Researcher: The target is the copper chaperone PCu(A)C from Spongiibacter.

Target sequence: MTPYRPIITLIALLVTPWASALEIDGAYVRGLPPTQKNTAAFFTVINNGAAEICLRAGSSAAAERLEIHRHRHNNGMMSMQRQEELCVPPGARAEFAPGGTHLMLLNLHRPLRHGDKVELSLDVVGMGEQTFTAPVISVLKQADAPKTQSHHGHHGHGGDK

Starting minibinder sequence: MSKYFEKLLDEFVKYAKKKLGGKELDADFVDDLAEEFAKKKGIHNQSYILFFGDKAIKRLQSQ

Folding the sequences together gives this model.
């Protein structure tokens, strides 16, 4: 046994490649049948920086157009509304999730099937386009264990924080 | 969720169960059916249709 393990672990934690001020985490694109030409991407945007960052939809070679959309309720009616810009305070997160804010991919050039990978971008004000890759996931495969979902670590003890 | 959305979803889920006829849940089949159903109700917003299909599949899965 060696006394080096603690030092190496500490250095690895402290010296890991610096993540940019903006991180995109947990990205995926909803898989749809080939007859449908519009889908959505979901992910978390994390602002690790000291200043507010503002996002606009970027682009993808997979589709003609990307748009940020959100839920809107008006007189008891739900609708989806295009949102030009979304700003994330310093140290905060923005969730792009089903039933909330999401990134629409409009007029797909080809069908996107479970297991495909799609390159997407967000246009970050003052920083340019931030590109990321998202797997295409069928809704049945993302919900293989439908259950009580407190956070997402509900499932037994392992794996929760 | 709006009352109209929930009413529409409940109606569709009953319809989709009949169309599935007890067979294994096929997400592509349900997504296509959901799009057709929503459009017949005058709904053409792509985000709305996507979300509707998502909720329908999840509800059918949880039966």
């Amino acid at each position: 046994m060696t006394p080096y393990r603690p030092i190496i672990t500490l250095i690895a934690l402290l010296v890991t490649p610096w993540a940019s001020a903006l991180e995109i985490d947990g990205a995926y694109v909803r898989g749809l049948p080939p007859t449908q030409k519009n889908t959505a991407a979901f992910f978390t945007v994390i602002n690790n920086g000291a200043a507010e960052i503002c996002l606009r939809a970027g682009s993808s070679a997979a589709a003609e157009r990307l748009e940020i959309h959100r839920h809107r309720h008006n007189n008891g009616m739900m609708s989806m509304q295009r949102q030009e810009e979304l700003c994330v305070p310093p140290g905060a997160r923005a969730e792009f999730a089903p039933g909330g804010t999401h990134l629409m991919l409009l007029n797909l050039h080809r069908p996107l099937r479970h297991g495909d990978k799609v390159e997407l971008s967000l246009d970050v004000v003052g920083m340019g386009e931030q590109t990321f890759t998202a797997p295409v996931i069928s809704v049945l495969k993302q919900a293989d264990a439908p259950k009580t979902q407190s956070h997402h670590g509900h499932h037994g003890h392992g794996g929760d924080k | 969720m709006s009352k109209y959305f929930e009413k529409l979803l409940d109606e569709f889920v009953k319809y989709a169960k009949k169309k599935l006829g007890g067979k294994e849940l096929d997400a592509d089949f349900v997504d296509d059916l959901a799009e057709e159903f929503a459009k017949k109700k005058g709904i053409h917003n792509q985000s709305y249709i996507l979300f509707f299909g998502d909720k329908a599949i999840k509800r059918l899965q949880s039966q």

Modeller: All structures and binding effects here are computed, not measured.

Researcher: What happens with Gln46→Glu and Ser47→Glu, in the binder's third helix?

Modeller: Predicted affinity decreases sharply, and no reliable binding pose emerges. In the starting design, Gln46 rests against target Asn38, while Ser47 hydrogen-bonds to target His69 and His102. A long, charged glutamate may not fit the serine's place, though either mutation could be responsible. The starting design remains the template, the best so far and the base for each candidate.

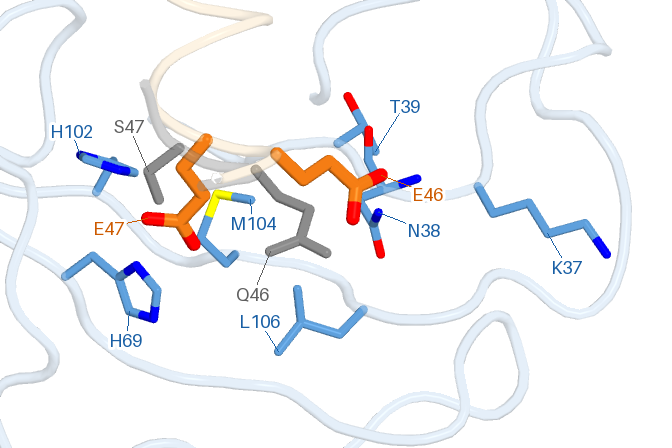
Gln46→Glu and Ser47→Glu overlaid on the template's pose near target Asn38, His69 and His102, with old side chains gray, new ones orange and target residues blue. Each close-up shows one of several predicted models, with close polar atoms joined by dashes; the text counts only contacts that most of the models share.

Researcher: And Gln46→Ala with Phe51→Tyr, in the same helix?

Modeller: This candidate is a better predicted binder and becomes the template. Alanine still touches target Asn38, so that contact needs no long side chain. Tyrosine keeps the ring against target His71, Met78, Met80 and Gly99, but leaves Pro98. These contacts don't explain the gain or single out either mutation.

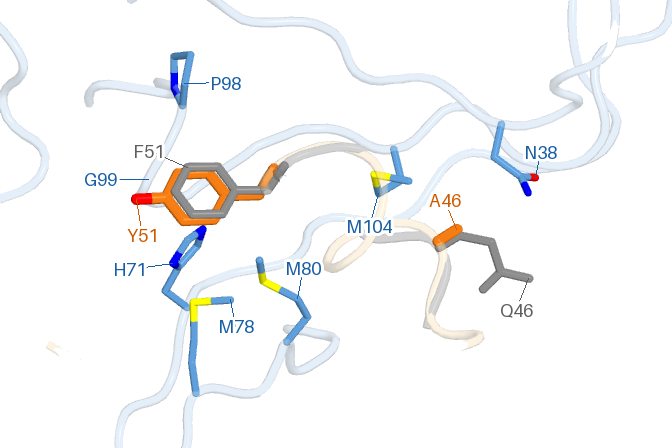
Gln46→Ala and Phe51→Tyr with target Asn38, His71, Met78 and Met80.

Researcher: What about Ser2→Asp, in the binder's opening loop?

Modeller: It comes out ahead in the prediction and is carried forward. Serine hydrogen-bonds to the target backbone at Gly76 and Met78. Aspartate keeps only the Met78 bond and still lies against Met77 and Met78. A carboxylate is a good hydrogen-bond acceptor, but no new contact accounts for the improvement.

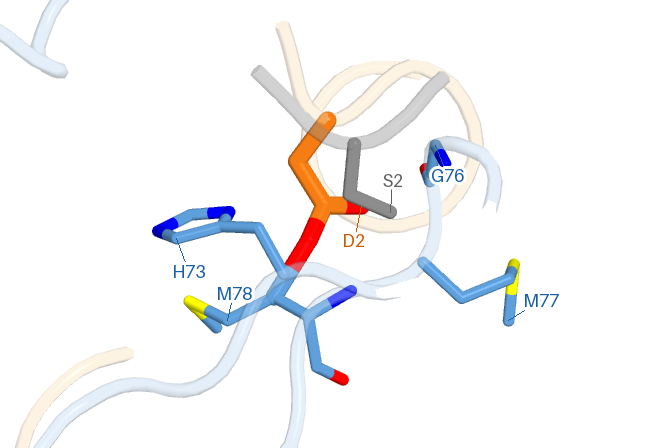
Ser2→Asp beside target Gly76, Met77 and Met78.

Researcher: How do Met1→Gln, at the N-terminus, and Asp54→Phe, in the third helix, fare?

Modeller: Predicted affinity increases, and both join the template. Position 54 trades a salt bridge with target Arg30 for packing against Pro98 and Val139, a nonpolar patch that plausibly suits a phenyl ring. Gln1 grazes target Gly76, where methionine had no steady contact. Binder Asp2 and Lys3 also gain hydrogen bonds to target His73 and Gly76, while those to target Gln36 and Gln142 from binder Asp32 and Lys58 disappear. Neither mutation can take sole credit.

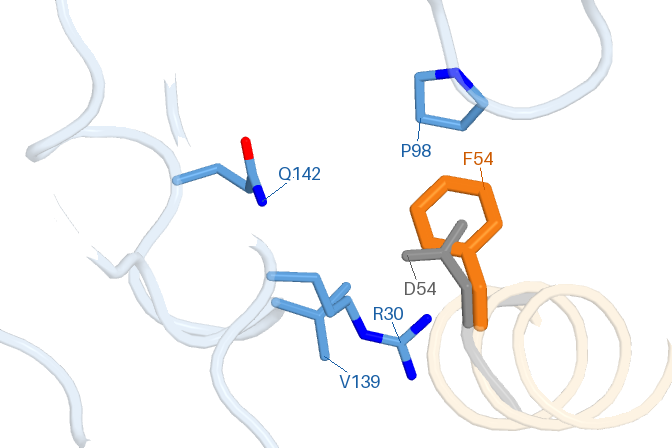
Asp54→Phe among target Arg30, Pro98 and Val139.

Researcher: What of Glu35→Met in the second helix, with Ile57→Pro in the third?

Modeller: The calculation strongly disfavors the pair, giving no dependable pose, so the template stands. Glu35 normally lies against target Gln36, and Ile57 against target Val139 and Leu140. Proline lacks the backbone NH that a helix uses for hydrogen bonding, making it the likelier culprit, though its effect isn't isolated.

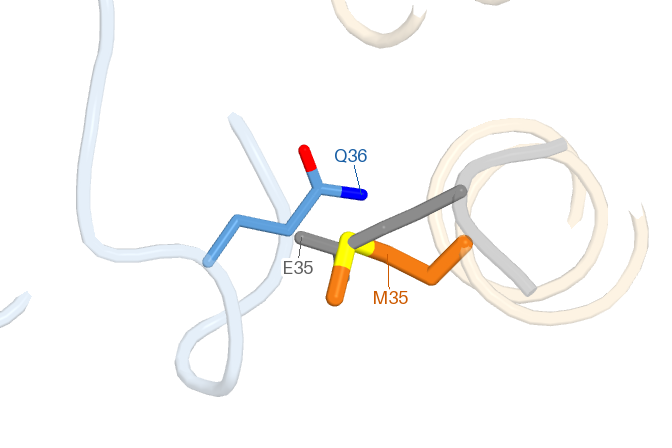
Glu35→Met overlaid on the template's pose beside target Gln36.

Researcher: And Gly53→Trp, in the third helix?

Modeller: It is a far poorer predicted binder and is dropped. Glycine only brushes target Arg30, whereas tryptophan reaches Leu32, Pro33 and Val139. Binder Asp31, however, loses its salt bridge to Arg30 and its contact with Leu32, while gaining contacts with target Gln36. The large ring seems to displace interactions worth more than those it adds.

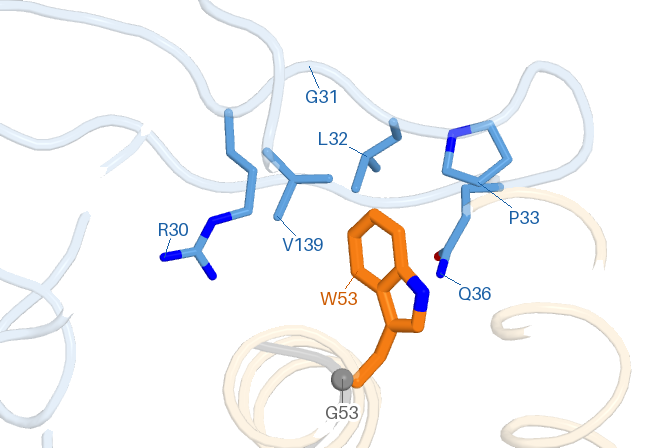
Gly53→Trp with target Arg30, Leu32, Pro33 and Val139.

Researcher: What does Asp31→Tyr, in the second helix, do together with Phe54→Arg?

Modeller: The candidate underperforms badly in silico, with no trustworthy pose, and neither mutation is kept. Tyrosine removes the charge that pairs with target Arg30, and arginine puts a positive charge where phenylalanine covered target Pro98 and Val139. Either could be costly.

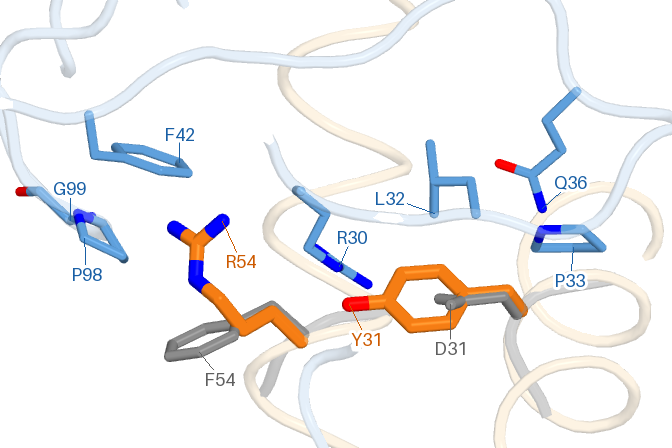
Asp31→Tyr and Phe54→Arg overlaid on the template's pose near target Arg30, Pro33 and Pro98.

Researcher: How about Tyr48→Met and Leu50→Ile, both in the third helix?

Modeller: Predicted affinity is essentially unchanged, so the template stays. Met48 keeps tyrosine's contact with target Met78 and adds Ser79 and Met80. Ile50 retains target Leu32, Thr39 and Met104 and the backbone hydrogen bond to Arg30, but swaps packing against Arg30 and Ala40 for Asn38. Some contacts near the binder's N-terminus also go. These nonpolar replacements appear tolerated, at least together.

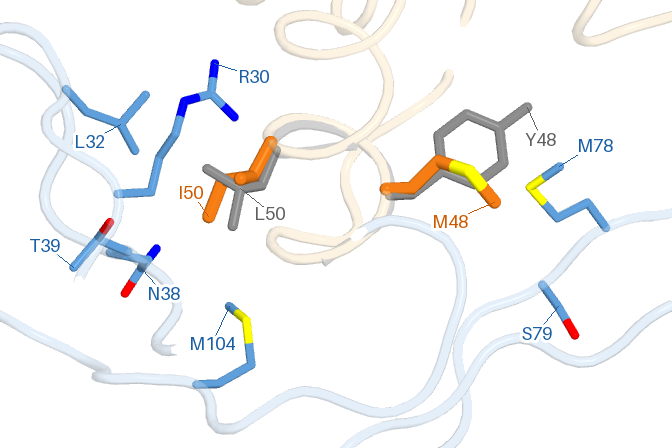
Tyr48→Met and Leu50→Ile with target Leu32, Thr39, Met78 and Met104.

Researcher: And Asp28→Val, in the second helix?

Modeller: It comes out far behind in the prediction and is discarded. Both side chains touch target Pro33, so the contacts offer no explanation. The lost charge or valine's weak preference for helices might matter.

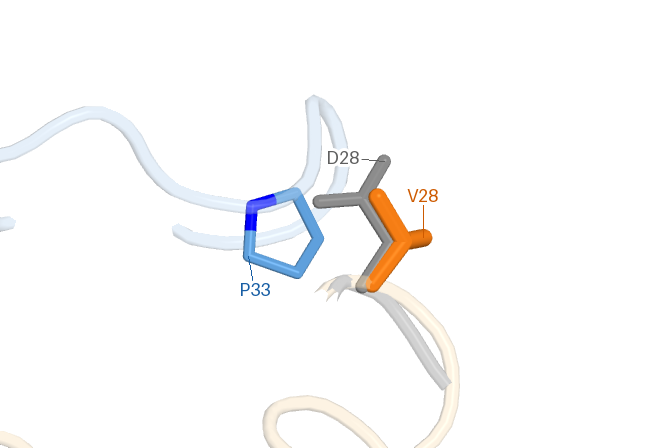
Asp28→Val beside target Pro33, with the template overlaid on the candidate's pose.

Researcher: What about Gln61→Phe, near the end of the third helix?

Modeller: Predicted affinity decreases steeply, and glutamine stays. It rests against target Leu140, which might seem a good partner for phenylalanine, yet the candidate has no reliable pose. The rigid ring may be too bulky there.

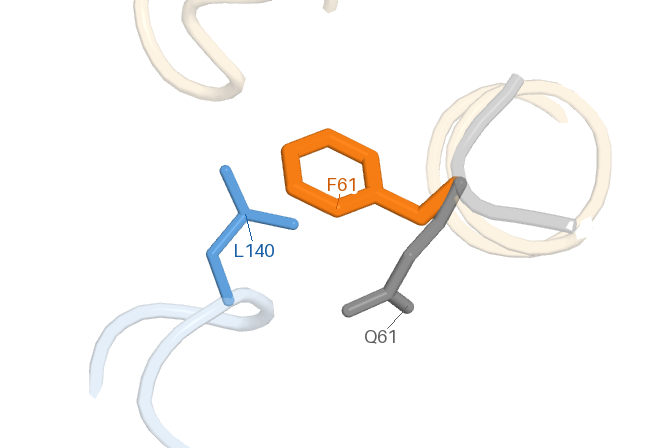
Gln61→Phe overlaid on the template's pose beside target Leu140.

Researcher: How does Gly53→Tyr fare?

Modeller: It is heavily disfavored by the calculation, so glycine remains. Like tryptophan, tyrosine reaches target Leu32, Pro33 and Val139, and binder Asp31 again loses its salt bridge with target Arg30. Two rings with the same effect suggest that this spot has little room to spare.

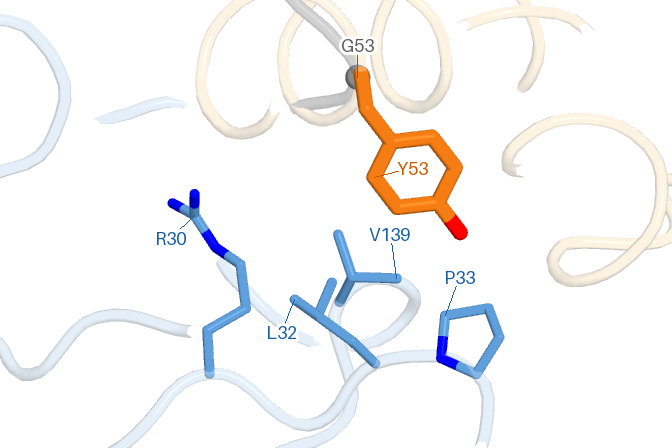
Gly53→Tyr with target Arg30, Leu32, Pro33 and Val139.

Researcher: And Asp32→Leu, in the second helix, with Ser47→Tyr?

Modeller: This is a much poorer predicted binder, without a dependable pose, and is set aside. Leucine's side chain cannot replace Asp32's hydrogen bond to target Thr35. Tyrosine probably crowds the site where serine meets target His69, His102, Met80 and Met104, but the two effects can't be separated.

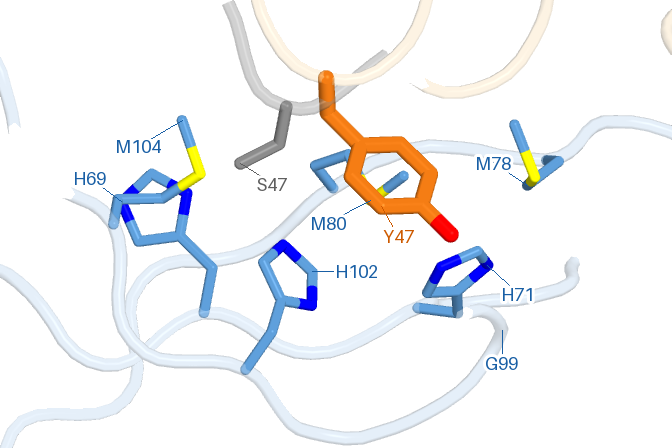
Ser47→Tyr overlaid on the template's pose near target His69, Met80, His102 and Met104.

Researcher: What happens with Asp28→Ile and Phe54→Glu?

Modeller: They fall far behind in the prediction, leaving the template unchanged. Ile28 still touches target Pro33, and Glu54 keeps target Pro98 and Val139 while adding a hydrogen bond to Gln142. A charge may suit that nonpolar patch poorly. However, valine alone at position 28 is very costly, so the similarly branched isoleucine could explain the loss.

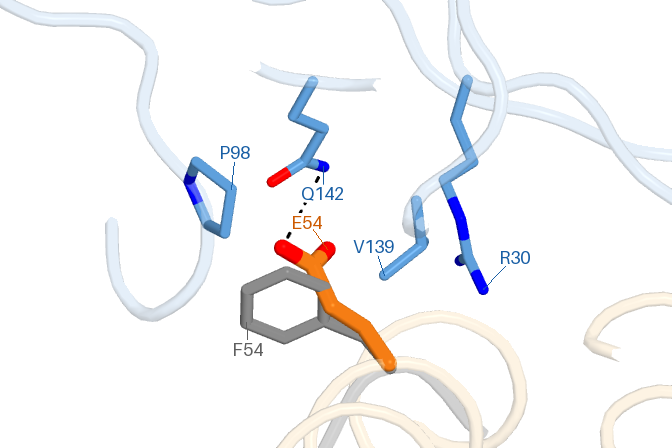
Phe54→Glu with target Pro98, Val139 and Gln142.

Researcher: What about Gln1→Lys with Leu50→Pro?

Modeller: The pair underperforms severely in silico, yields no credible pose and is dropped. Gln1 hardly meets the target, whereas Leu50 nestles among target Arg30, Leu32, Thr39, Ala40 and Met104. Proline would probably underfill that site and distort the helix, although lysine may contribute too.

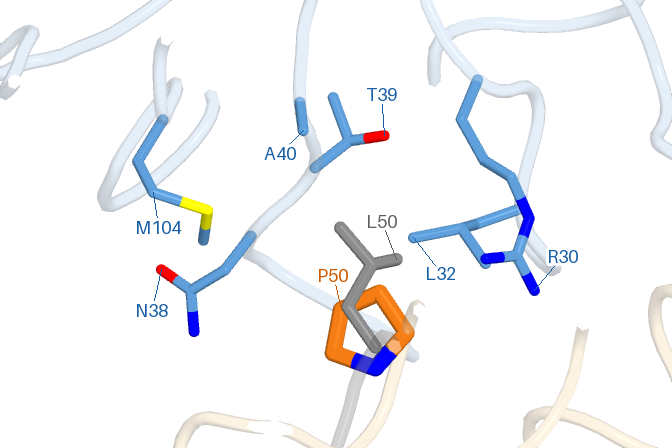
Leu50→Pro overlaid on the template's pose among target Arg30, Leu32, Thr39 and Met104.

Researcher: And Phe5→Leu, in the first helix?

Modeller: Predicted affinity decreases greatly, so phenylalanine stays. Leucine still touches target Met78, but binder Asp2 stops packing there, Lys3 loses its backbone hydrogen bond to target Gly76, and binder Asn45 leaves target Met80. The ring may hold these parts of the binder in position.

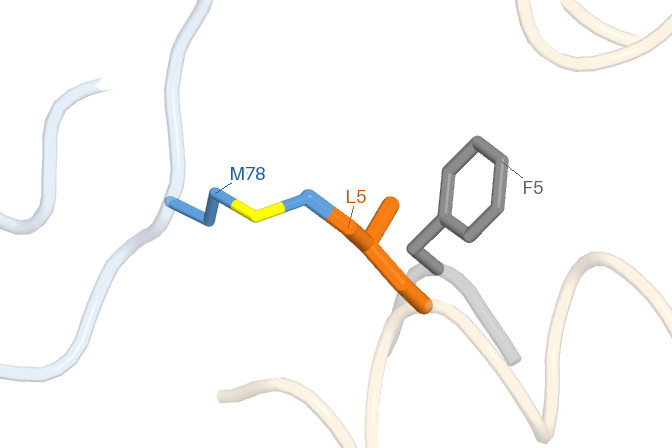
Phe5→Leu beside target Met78.

Researcher: How do Asp2→Leu and Phe54→Trp fare?

Modeller: The calculation disfavors them, and neither is kept. Leu2 touches target His73 but gives up aspartate's hydrogen bonds to His73 and Met78. Trp54 adds target Arg30 to Pro98 and Val139, while binder Leu50 loses its packing against target Arg30 and Ala40. Lost hydrogen bonds, crowding or both could be responsible.

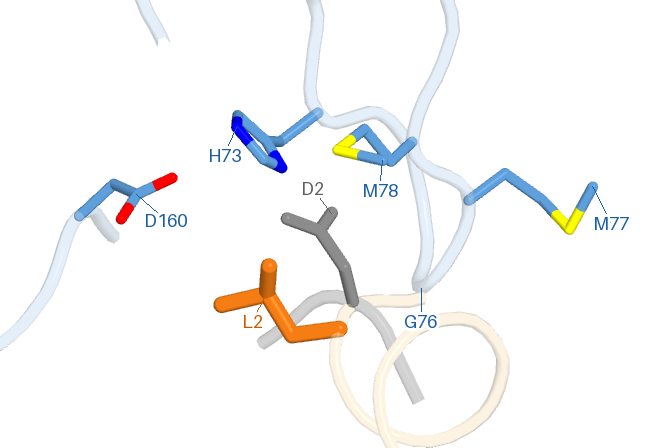
Asp2→Leu with target His73, Gly76 and Met78.

Researcher: Which design is best overall?

Modeller: The template carrying Met1→Gln, Ser2→Asp, Gln46→Ala, Phe51→Tyr and Asp54→Phe. It is a far better predicted binder than the starting design, and its interface is modelled with confidence.

Final sequence: QDKYFEKLLDEFVKYAKKKLGGKELDADFVDDLAEEFAKKKGIHNASYILYFGFKAIKRLQSQ

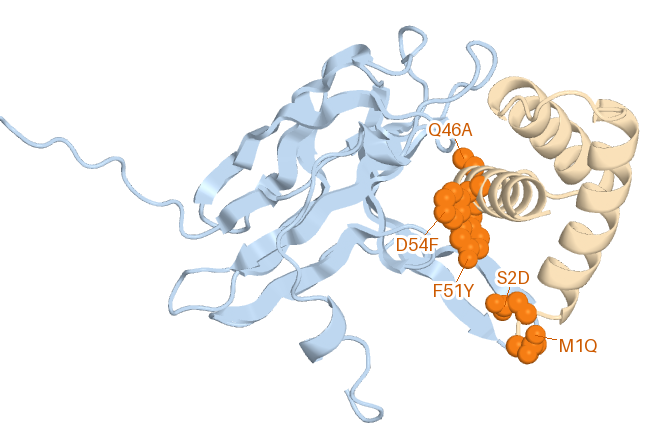
The final complex, with the target pale blue, the binder pale orange and side chains that differ from the start as orange spheres.

Researcher: What does this target want from a binder?

Modeller: The predictions favor a third helix with a largely nonpolar face: leucine or perhaps isoleucine at 50 against target Leu32 and Met104, Tyr51 against target Met78 and Met80, and Phe54 and Ile57 over target Pro98, Val139 and Leu140. Small residues accompany them: Ala46, Gly53, and Ser47, which hydrogen-bonds to target His69 and His102. Of these positions, only 53 is varied alone.

Around that face, they favor aspartates: Asp31 for target Arg30, Asp32 for target Thr35, Asp28 beside target Pro33, and Asp2 for target His73 and the Met78 backbone. They disfavor large rings at 53, phenylalanine at 61, valine at 28, shrinking Phe5 to leucine and, probably, proline within the third helix. Added bulk tends to lower predicted affinity here when it displaces existing contacts.